# Tuning a nanobody against a DUF4258 protein

The nanobody covers a patch of strands on a DUF4258 domain-containing protein from Saganbacteria, along with neighbouring loops and the edges of flanking helices. The surface mixes aliphatic and aromatic side chains with histidines and charged groups.

Target sequence: MLVYHPHAEKQLTERGIAKAEVERVINKPHQVLTTGIPGRQVAQKILSKGGKRFLYRVVYAIENTTKIVITAYRTSKIKKYLREVYNEG

Starting nanobody: EVQLQESGGGLVQAGGSLRLSCAASGRTGIIEFMGWFRQAPGKEREFVAEISSDGSYTYYADSVKGRFTISRDNAKNTVYLQMNSLKPEDTAVYYCAALGVEDIYYDYWGQGTQVTVSS

Backbone model:
């Protein structure tokens, strides 16, 4: 079950990210990353929008079986994302 | 770039209270979360609490729930950690940290402030 924190609702609106896009990312991510904060995860996926590729990231917490979306964003800086995932600096 | 400066650390008796402050300066508009971490001697740094830039989301480590409260003053770009019912186990260097809007790890860190809780 997917629930949106009020902060996430605000950020999605401000960033022009549809809940349908969030669902695509969180339900079938390319990767799921941990953040060093207990119970918080990041689902990420490369999606096309307007003929361009973007990395979408959805930050969520898990409470029992419920995923609580805390925030989401998208970036065209896909190369930076690859360094963060594969090279670990 | 973002700069963070902690203050408010010190020596306090068990059961006492202390309030930490963290002032953010520089490009503060890129900050989505600010938080507190702590590191005791011989241990790894651990998460304590965080707050979103709009103040609506807070999250606490289980070890501090009900005792610590994170808050912020957006007009001053300052985040606070109110620490109540302090225990010797809370003794650590406390670091303020900030997470930018396109980051997944806390990348901006203060210098740390010592908190010592005596029995």
């Amino acid at each position: 079950m997917l629930v949106y924190h009020p902060h996430a609702e605000k950020q999605l609106t401000e960033r022009g990210i549809a809940k349908a896009e969030v669902e695509r990312v969180i339900n079938k991510p390319h990767q799921v990353l941990t953040t060093g904060i207990p119970g918080r995860q990041v689902a990420q996926k490369i999606l096309s929008k307007g003929g361009k590729r973007f990395l979408y990231r959805v930050v969520y917490a898990i409470e029992n079986t419920t995923k609580i979306v805390i925030t989401a964003y998208r970036t065209s800086k896909i190369k930076k994302y690859l360094r963060e995932v594969y090279n670990e600096g | 770039e973002v700069q963070l400066q902690e203050s408010g650390g010190g020596l306090v008796q068990a059961g006492g209270s202390l309030r930490l402050s963290c002032a953010a300066s520089g490009r503060t508009g890129i900050i989505e979360f600010m938080g507190w971490f702590r590191q005791a001697p011989g241990k790894e740094r651990e998460f304590v609490a965080e707050i979103s830039s709009d103040g609506s989301y807070t999250y606490y480590a289980d070890s501090v729930k009900g005792r610590f409260t994170i808050s912020r003053d957006n007009a001053k770009n300052t985040v606070y950690l109110q620490m109540n019912s302090l225990k010797p186990e809370d003794t650590a260097v406390y670091y303020c940290a900030a997470l930018g809007v396109e980051d997944i790890y806390y990348d901006y860190w203060g210098q740390g402030t010592q908190v010592t809780v005596s029995s």

All structures and binding effects here come from computation rather than experiment. Numbering runs sequentially along each chain, not by an antibody scheme. Substitutions are always in the binder, and each mutant is built on and compared with the running best, initially the starting nanobody.

## 1. E32I+L99K+I104V

In CDR1, E32 hydrogen-bonds to target H7 and T71 and forms a salt bridge with R15. In CDR3, L99 grazes target R40, while I104 rests against V42 and R57.

The result is a large predicted loss, with no reliable binding pose. Isoleucine cannot reproduce the glutamate's polar bonds, and lysine may be repelled by target R40, but these effects cannot be separated.

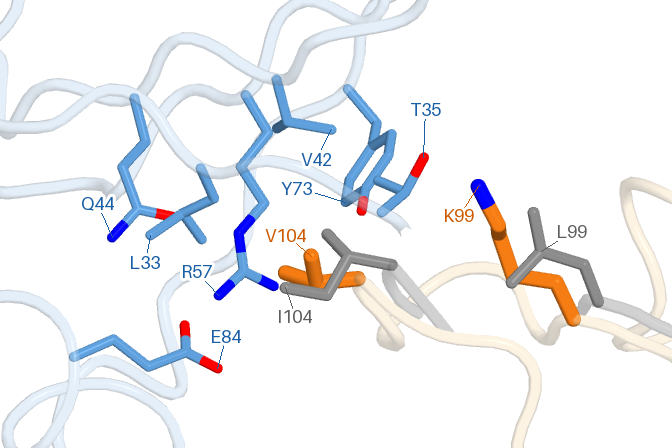
I104V and L99K near target V42, R57 and Y73, with old side chains gray, new ones orange and target residues blue. These views use one predicted model apiece and draw its polar contacts as dashes; some don't hold up in repeat predictions, and the text doesn't count them.

## 2. Y57Q+Y59W+D103N

CDR2's Y57 lies against target H5 and I70, and Y59 touches I37 and hydrogen-bonds to the P38 backbone. CDR3's D103 sits near the like-charged target E84.

This mutant is predicted to bind more weakly. Q57 hydrogen-bonds to target H5 but leaves I70, and W59 shifts to H5, A61 and E63. Losing the tyrosines' contacts probably outweighs any relief from neutralizing position 103.

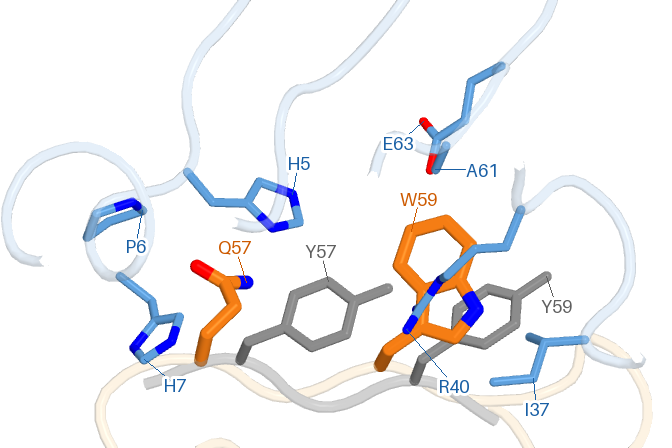
Y59W and Y57Q beside target H5, I37, A61 and E63.

## 3. E32W+Y105K

E32 holds its polar links to target H7, R15 and T71, whereas CDR3's Y105 only brushes T34, T35 and E88.

The pair is predicted to destabilize the complex severely, and no dependable pose emerges. Position 32 is the likelier cause, since tryptophan puts a bulky, uncharged ring where a carboxylate accepted hydrogen bonds.

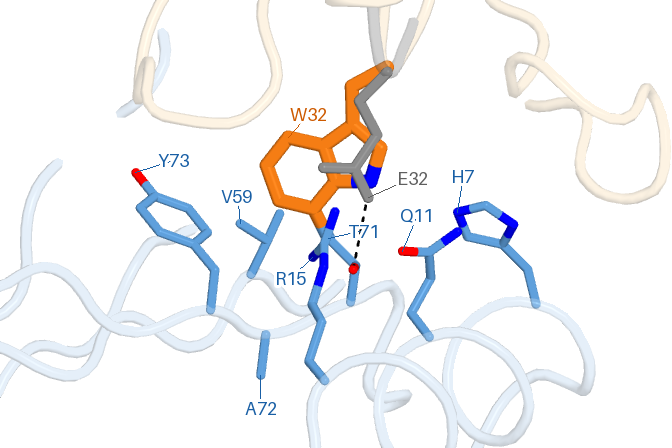
E32W among target H7, R15 and T71.

## 4. F33G+Y59G

CDR1's F33 covers target I70 and T71, and Y59 reaches the loop carrying I37 and P38.

A large predicted loss follows, leaving the binder's placement uncertain. Glycine has no side chain, so the swaps presumably strip away aromatic packing and may also loosen the binder's backbone.

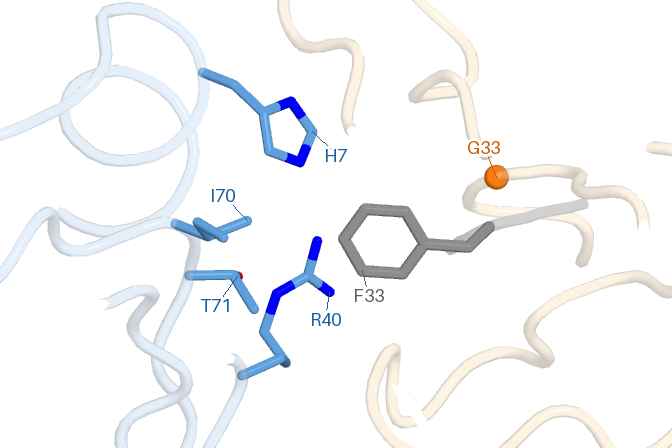
F33G next to target I70 and T71.

## 5. G29D+D103E

G29 in CDR1 has no lasting target contact, and D103 lies close to target E84.

Predicted binding is essentially unchanged, so neither is kept. E103 gains a salt bridge with target K80 and a backbone hydrogen bond to Y73, but remains near E84, and binder D54 loses its salt bridge with K10. These changes may cancel.

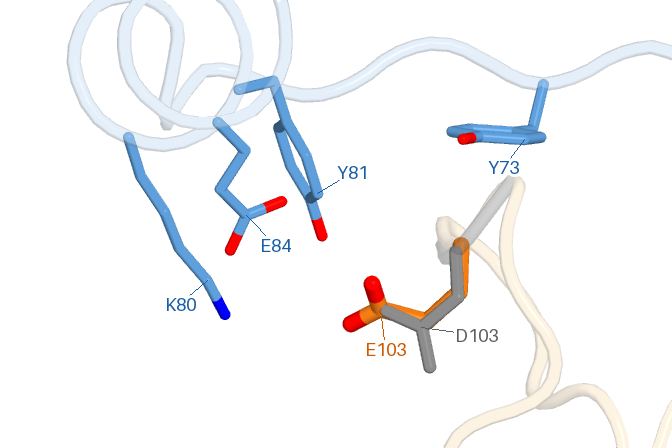
D103E near target Y73, K80 and E84.

## 6. Y57Q+V101E

Y57 contacts target H5 and I70, while CDR3's V101 just reaches R15.

The changes are predicted to impair binding badly, and the model finds no convincing pose. Glutamine again removes an aromatic surface. A glutamate near target R15 looks attractive, but might compete with binder E32 for it.

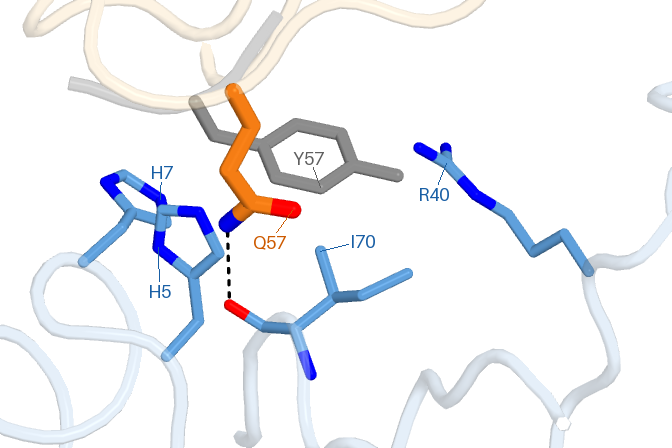
Y57Q beside target H5 and I70.

## 7. F33Y+I104H

F33 sits on target I70 and T71, and I104 on V42 and R57.

This mutant is predicted to bind far more weakly, with no trustworthy pose. Both substitutions bring polar groups into nonpolar contacts, where shedding water may cost more than new bonds repay.

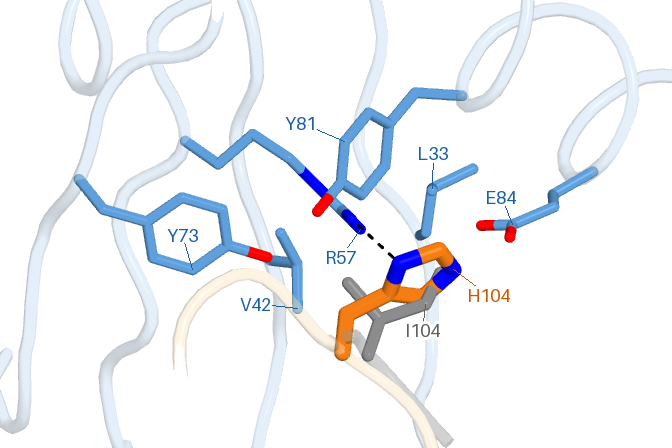
I104H near target L33, V42 and R57.

## 8. S56T+I104V

CDR2's S56 lightly touches target H5 and H7, while I104 leans on V42 and R57.

The prediction hardly moves, and the running best stays. T56 makes a backbone hydrogen bond to target H5, and V104 contacts L33 and R57. Valine seems tolerable here, which points toward E32I or L99K as the problem in the first mutant.

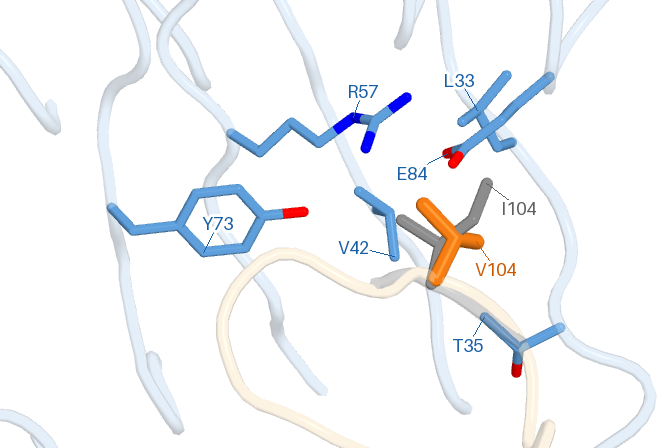
I104V among target L33, V42 and R57.

## 9. F33Y+I104D

The residues replaced are again F33, over target I70 and T71, and I104, against V42 and R57.

The predicted loss is large, and the pose is unresolved. Aspartate could in principle pair with target R57, but it gives up hydrophobic packing. Because F33Y accompanies both this substitution and I104H, the tyrosine could also explain both results.

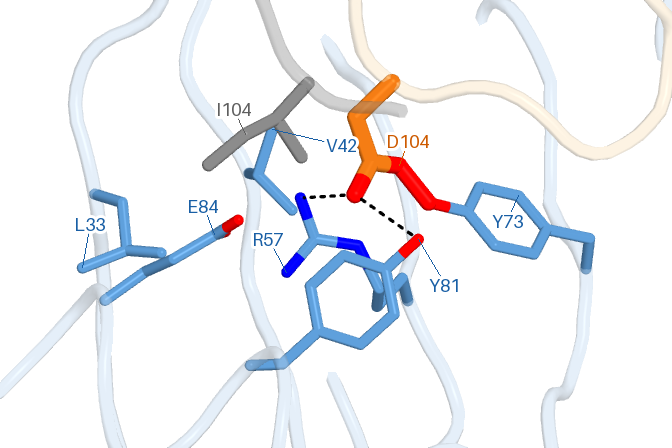
I104D near target V42, R57 and E84.

## 10. V101P+E102M

V101 skims target R15. Its CDR3 neighbour E102 lies against target Y73 and makes a backbone hydrogen bond to it.

Here there is a predicted gain, and the mutant becomes the running best. P101 rests on target Y73. M102 spreads across R57, Y73, R74, T75 and Y81, with a backbone hydrogen bond to R57, and binder E32 also picks up target Y73. Flexible, nonpolar methionine probably fills this surface better, while proline may steady the loop.

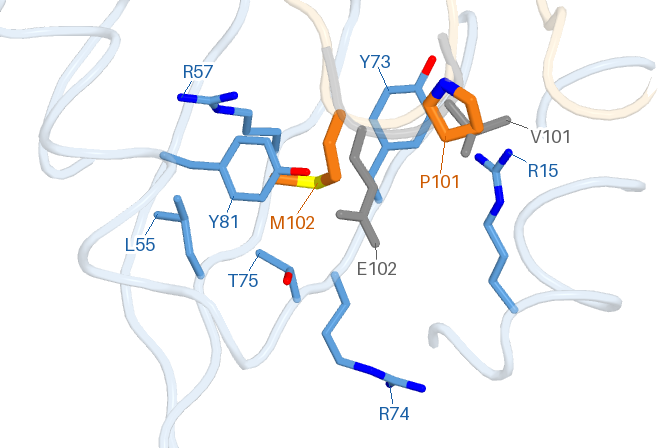
E102M and V101P among target R57, Y73, T75 and Y81.

## 11. G29S+G100S+D103E

In the running best, G29 and D103 have no persistent target contacts, and CDR3's G100 grazes target Y73.

The combination is predicted to stabilize the complex and is carried forward. Neither serine makes a steady contact, E103 lies near the like-charged target E84, and M102 adds target L55. The contacts explain little, though replacing glycines might stiffen the loops.

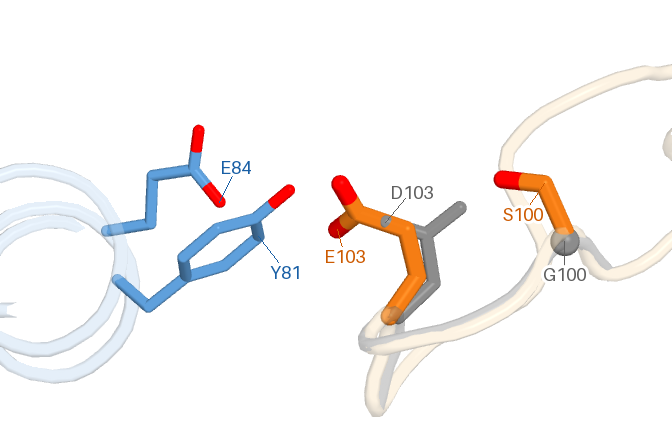
D103E and G100S with target Y81 and E84.

## 12. E32N+M102V+Y105Q

E32 bonds to target H7, R15, T71 and Y73. M102 spans L55, R57, Y73, T75 and Y81, and Y105 now lies against T35 and E88.

This set is predicted to impair binding sharply, with no credible pose. Asparagine lacks glutamate's charge and length, valine lacks methionine's reach, and glutamine lacks the ring, so any of them could contribute.

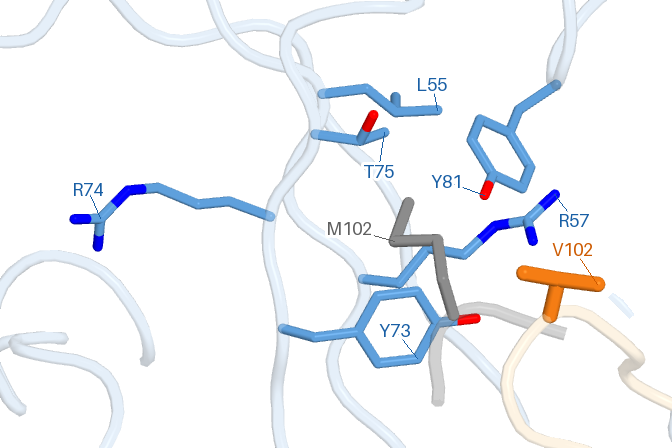
M102V amid target L55, R57, Y73 and Y81.

## 13. F33E+S52E+Y106H

F33 contacts target H7, I70 and T71. CDR2's S52 also touches H7, and CDR3's Y106 brushes I37.

A large predicted loss results, and no pose is well supported. The new glutamates probably crowd negative charge around binder E32 and D54, while removing the ring that covers target I70.

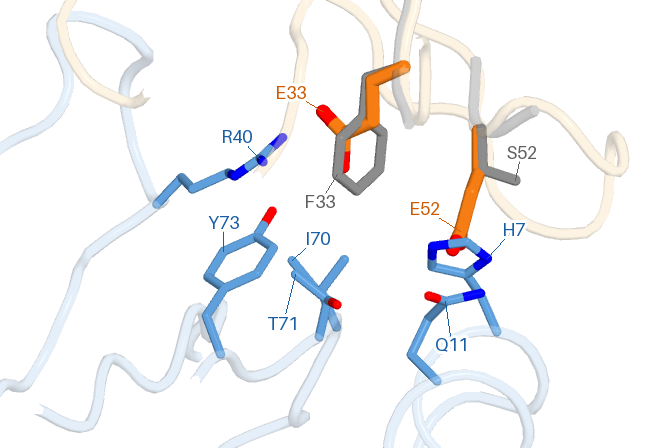
F33E and S52E, laid onto the running best's pose, near target H7, I70 and T71.

## 14. D54Q+P101L

CDR2's D54 hydrogen-bonds to target H7, and P101 sits against Y73.

Binding is predicted to weaken. Q54 gives up target H7 and only grazes K10. L101 still touches target Y73, but binder E32 loses its hydrogen bond to that residue and some packing. Either substitution may have disturbed the network around E32.

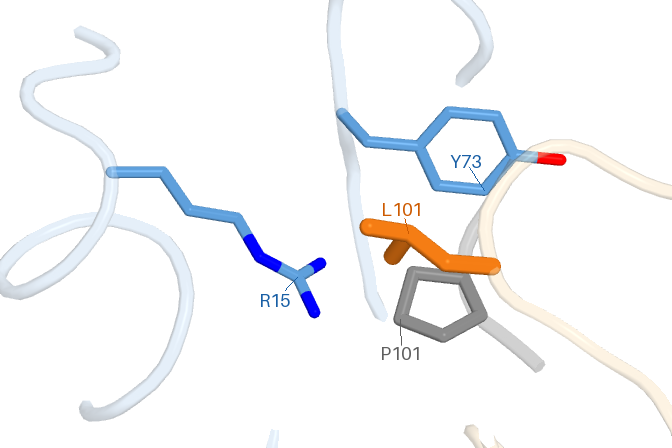
P101L beside target R15 and Y73.

## 15. E50D+D107N

CDR2's E50 forms a salt bridge with target R40, while CDR3's D107 makes no steady contact.

This mutant is predicted to bind more tightly and takes over as the running best. D50 keeps the salt bridge, and N107 stays clear of the target. The contacts do not explain the gain, although a shorter acid or one less negative charge might help.

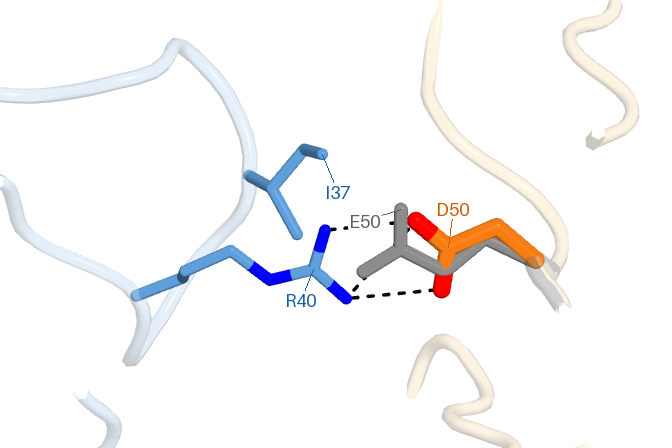
E50D with target I37 and R40.

## 16. M102E+I104V

M102 covers target L55, R57, Y73, T75 and Y81, while I104 now touches L33, T35 and R57.

The outcome is a predicted loss. E102 hydrogen-bonds to target R57 and Y81 but loses methionine's packing, and binder E32 and P101 both let go of target Y73. V104 still finds T35, V42 and R57. Since valine seemed tolerable earlier, M102E is the likelier cause.

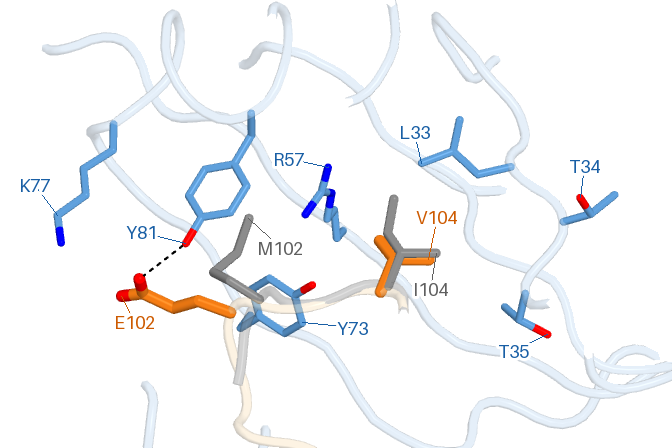
M102E and I104V near target T35, R57, Y73 and Y81.

## 17. S52E+M102F

S52 sits against target H7, and M102 occupies the patch around Y73 and Y81.

Together these are predicted to destabilize the complex greatly, leaving no reliable pose. Rigid phenylalanine may not fit where methionine bends. However, S52E also appeared in an earlier large loss and could be responsible alone.

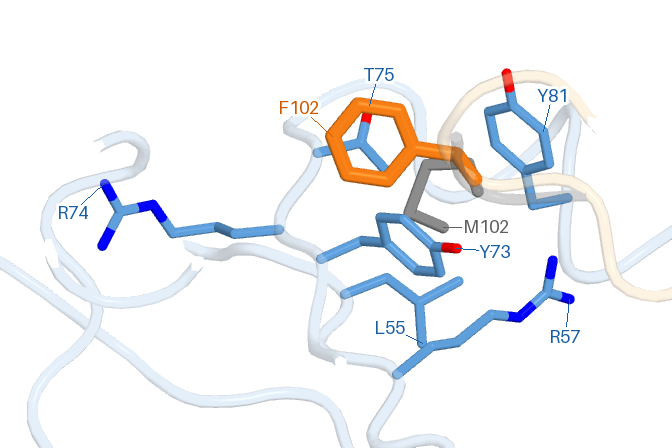
M102F, laid onto the running best's pose, among target L55, R57, Y73 and Y81.

## 18. D54K+Y57S+I104R

D54 bonds to target H7, Y57 covers H5 and I70, and I104 meets L33, T35 and R57.

Predicted binding falls steeply, and the binder's position is undetermined. The new positive charges would sit near target K10 and R57, where repulsion is plausible, and serine removes most of the tyrosine's contact surface.

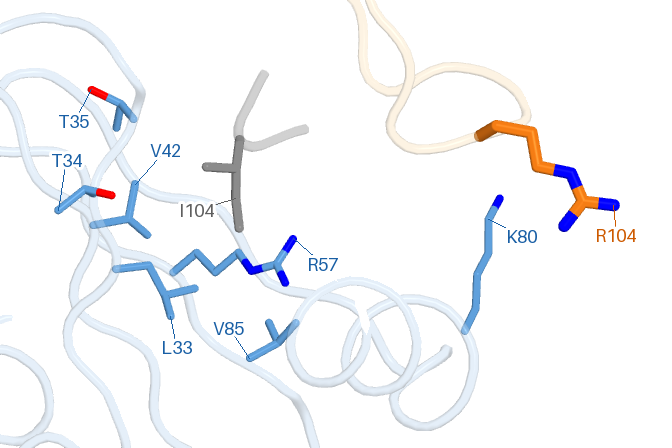
I104R, laid onto the running best's pose, near target L33, T35 and R57.

## 19. F33W+S56Y+Y57I

F33 rests on target I70 and T71, S56 makes a backbone hydrogen bond to H5, and Y57 touches H5 and I70.

This mutant is predicted to bind much more weakly. W33 contacts target R40 and I70, Y56 only skims H5, and I57 touches H5 and H7. Binder E32 loses its hydrogen bonds to target H7 and T71, suggesting that the reshaped surface pushes it out of position.

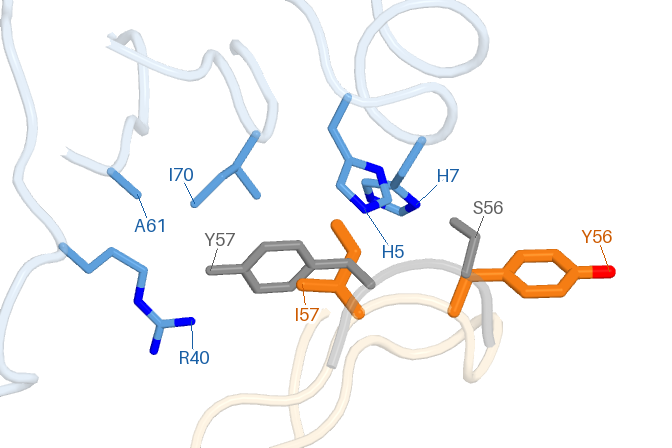
Y57I and S56Y near target H5, H7 and I70.

## What this target wants from a binder

The best design overall is mutant 15, which carries G29S+E50D+G100S+V101P+E102M+D103E+D107N. It shows a large predicted gain over the start, and its interface is modelled with confidence.

Final nanobody: EVQLQESGGGLVQAGGSLRLSCAASGRTSIIEFMGWFRQAPGKEREFVADISSDGSYTYYADSVKGRFTISRDNAKNTVYLQMNSLKPEDTAVYYCAALSPMEIYYNYWGQGTQVTVSS

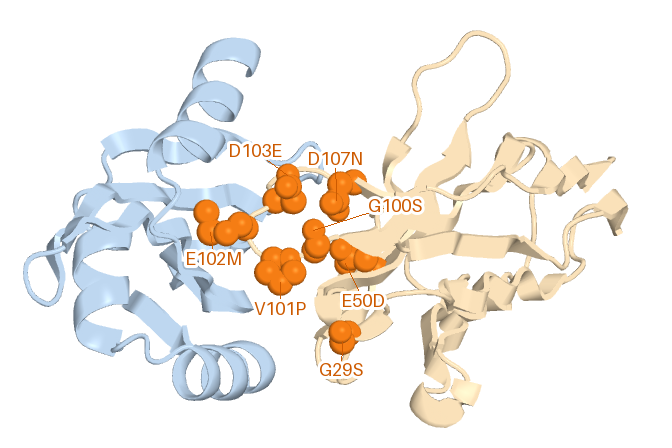
The final complex, with the target pale blue, the binder pale orange and side chains that differ from the start as orange spheres.

The predictions favor acids at the polar sites: binder E32 among target H7, R15, T71 and Y73, D50 against R40, and D54 against H7. Nearby, they favor a small residue at binder 52 and aromatic cover from F33, Y57 and Y59 over target I70, H5 and I37.

In CDR3, they favor proline at 101 against target Y73, flexible methionine at 102 across the patch from L55 to Y81, and isoleucine or perhaps valine at 104 beside R57.

They disfavor replacing binder E32 or F33, removing the CDR2 tyrosines, placing glutamate at 52, or putting polar or charged groups at 104. Every substitution was tested alongside others, so these preferences remain inferences.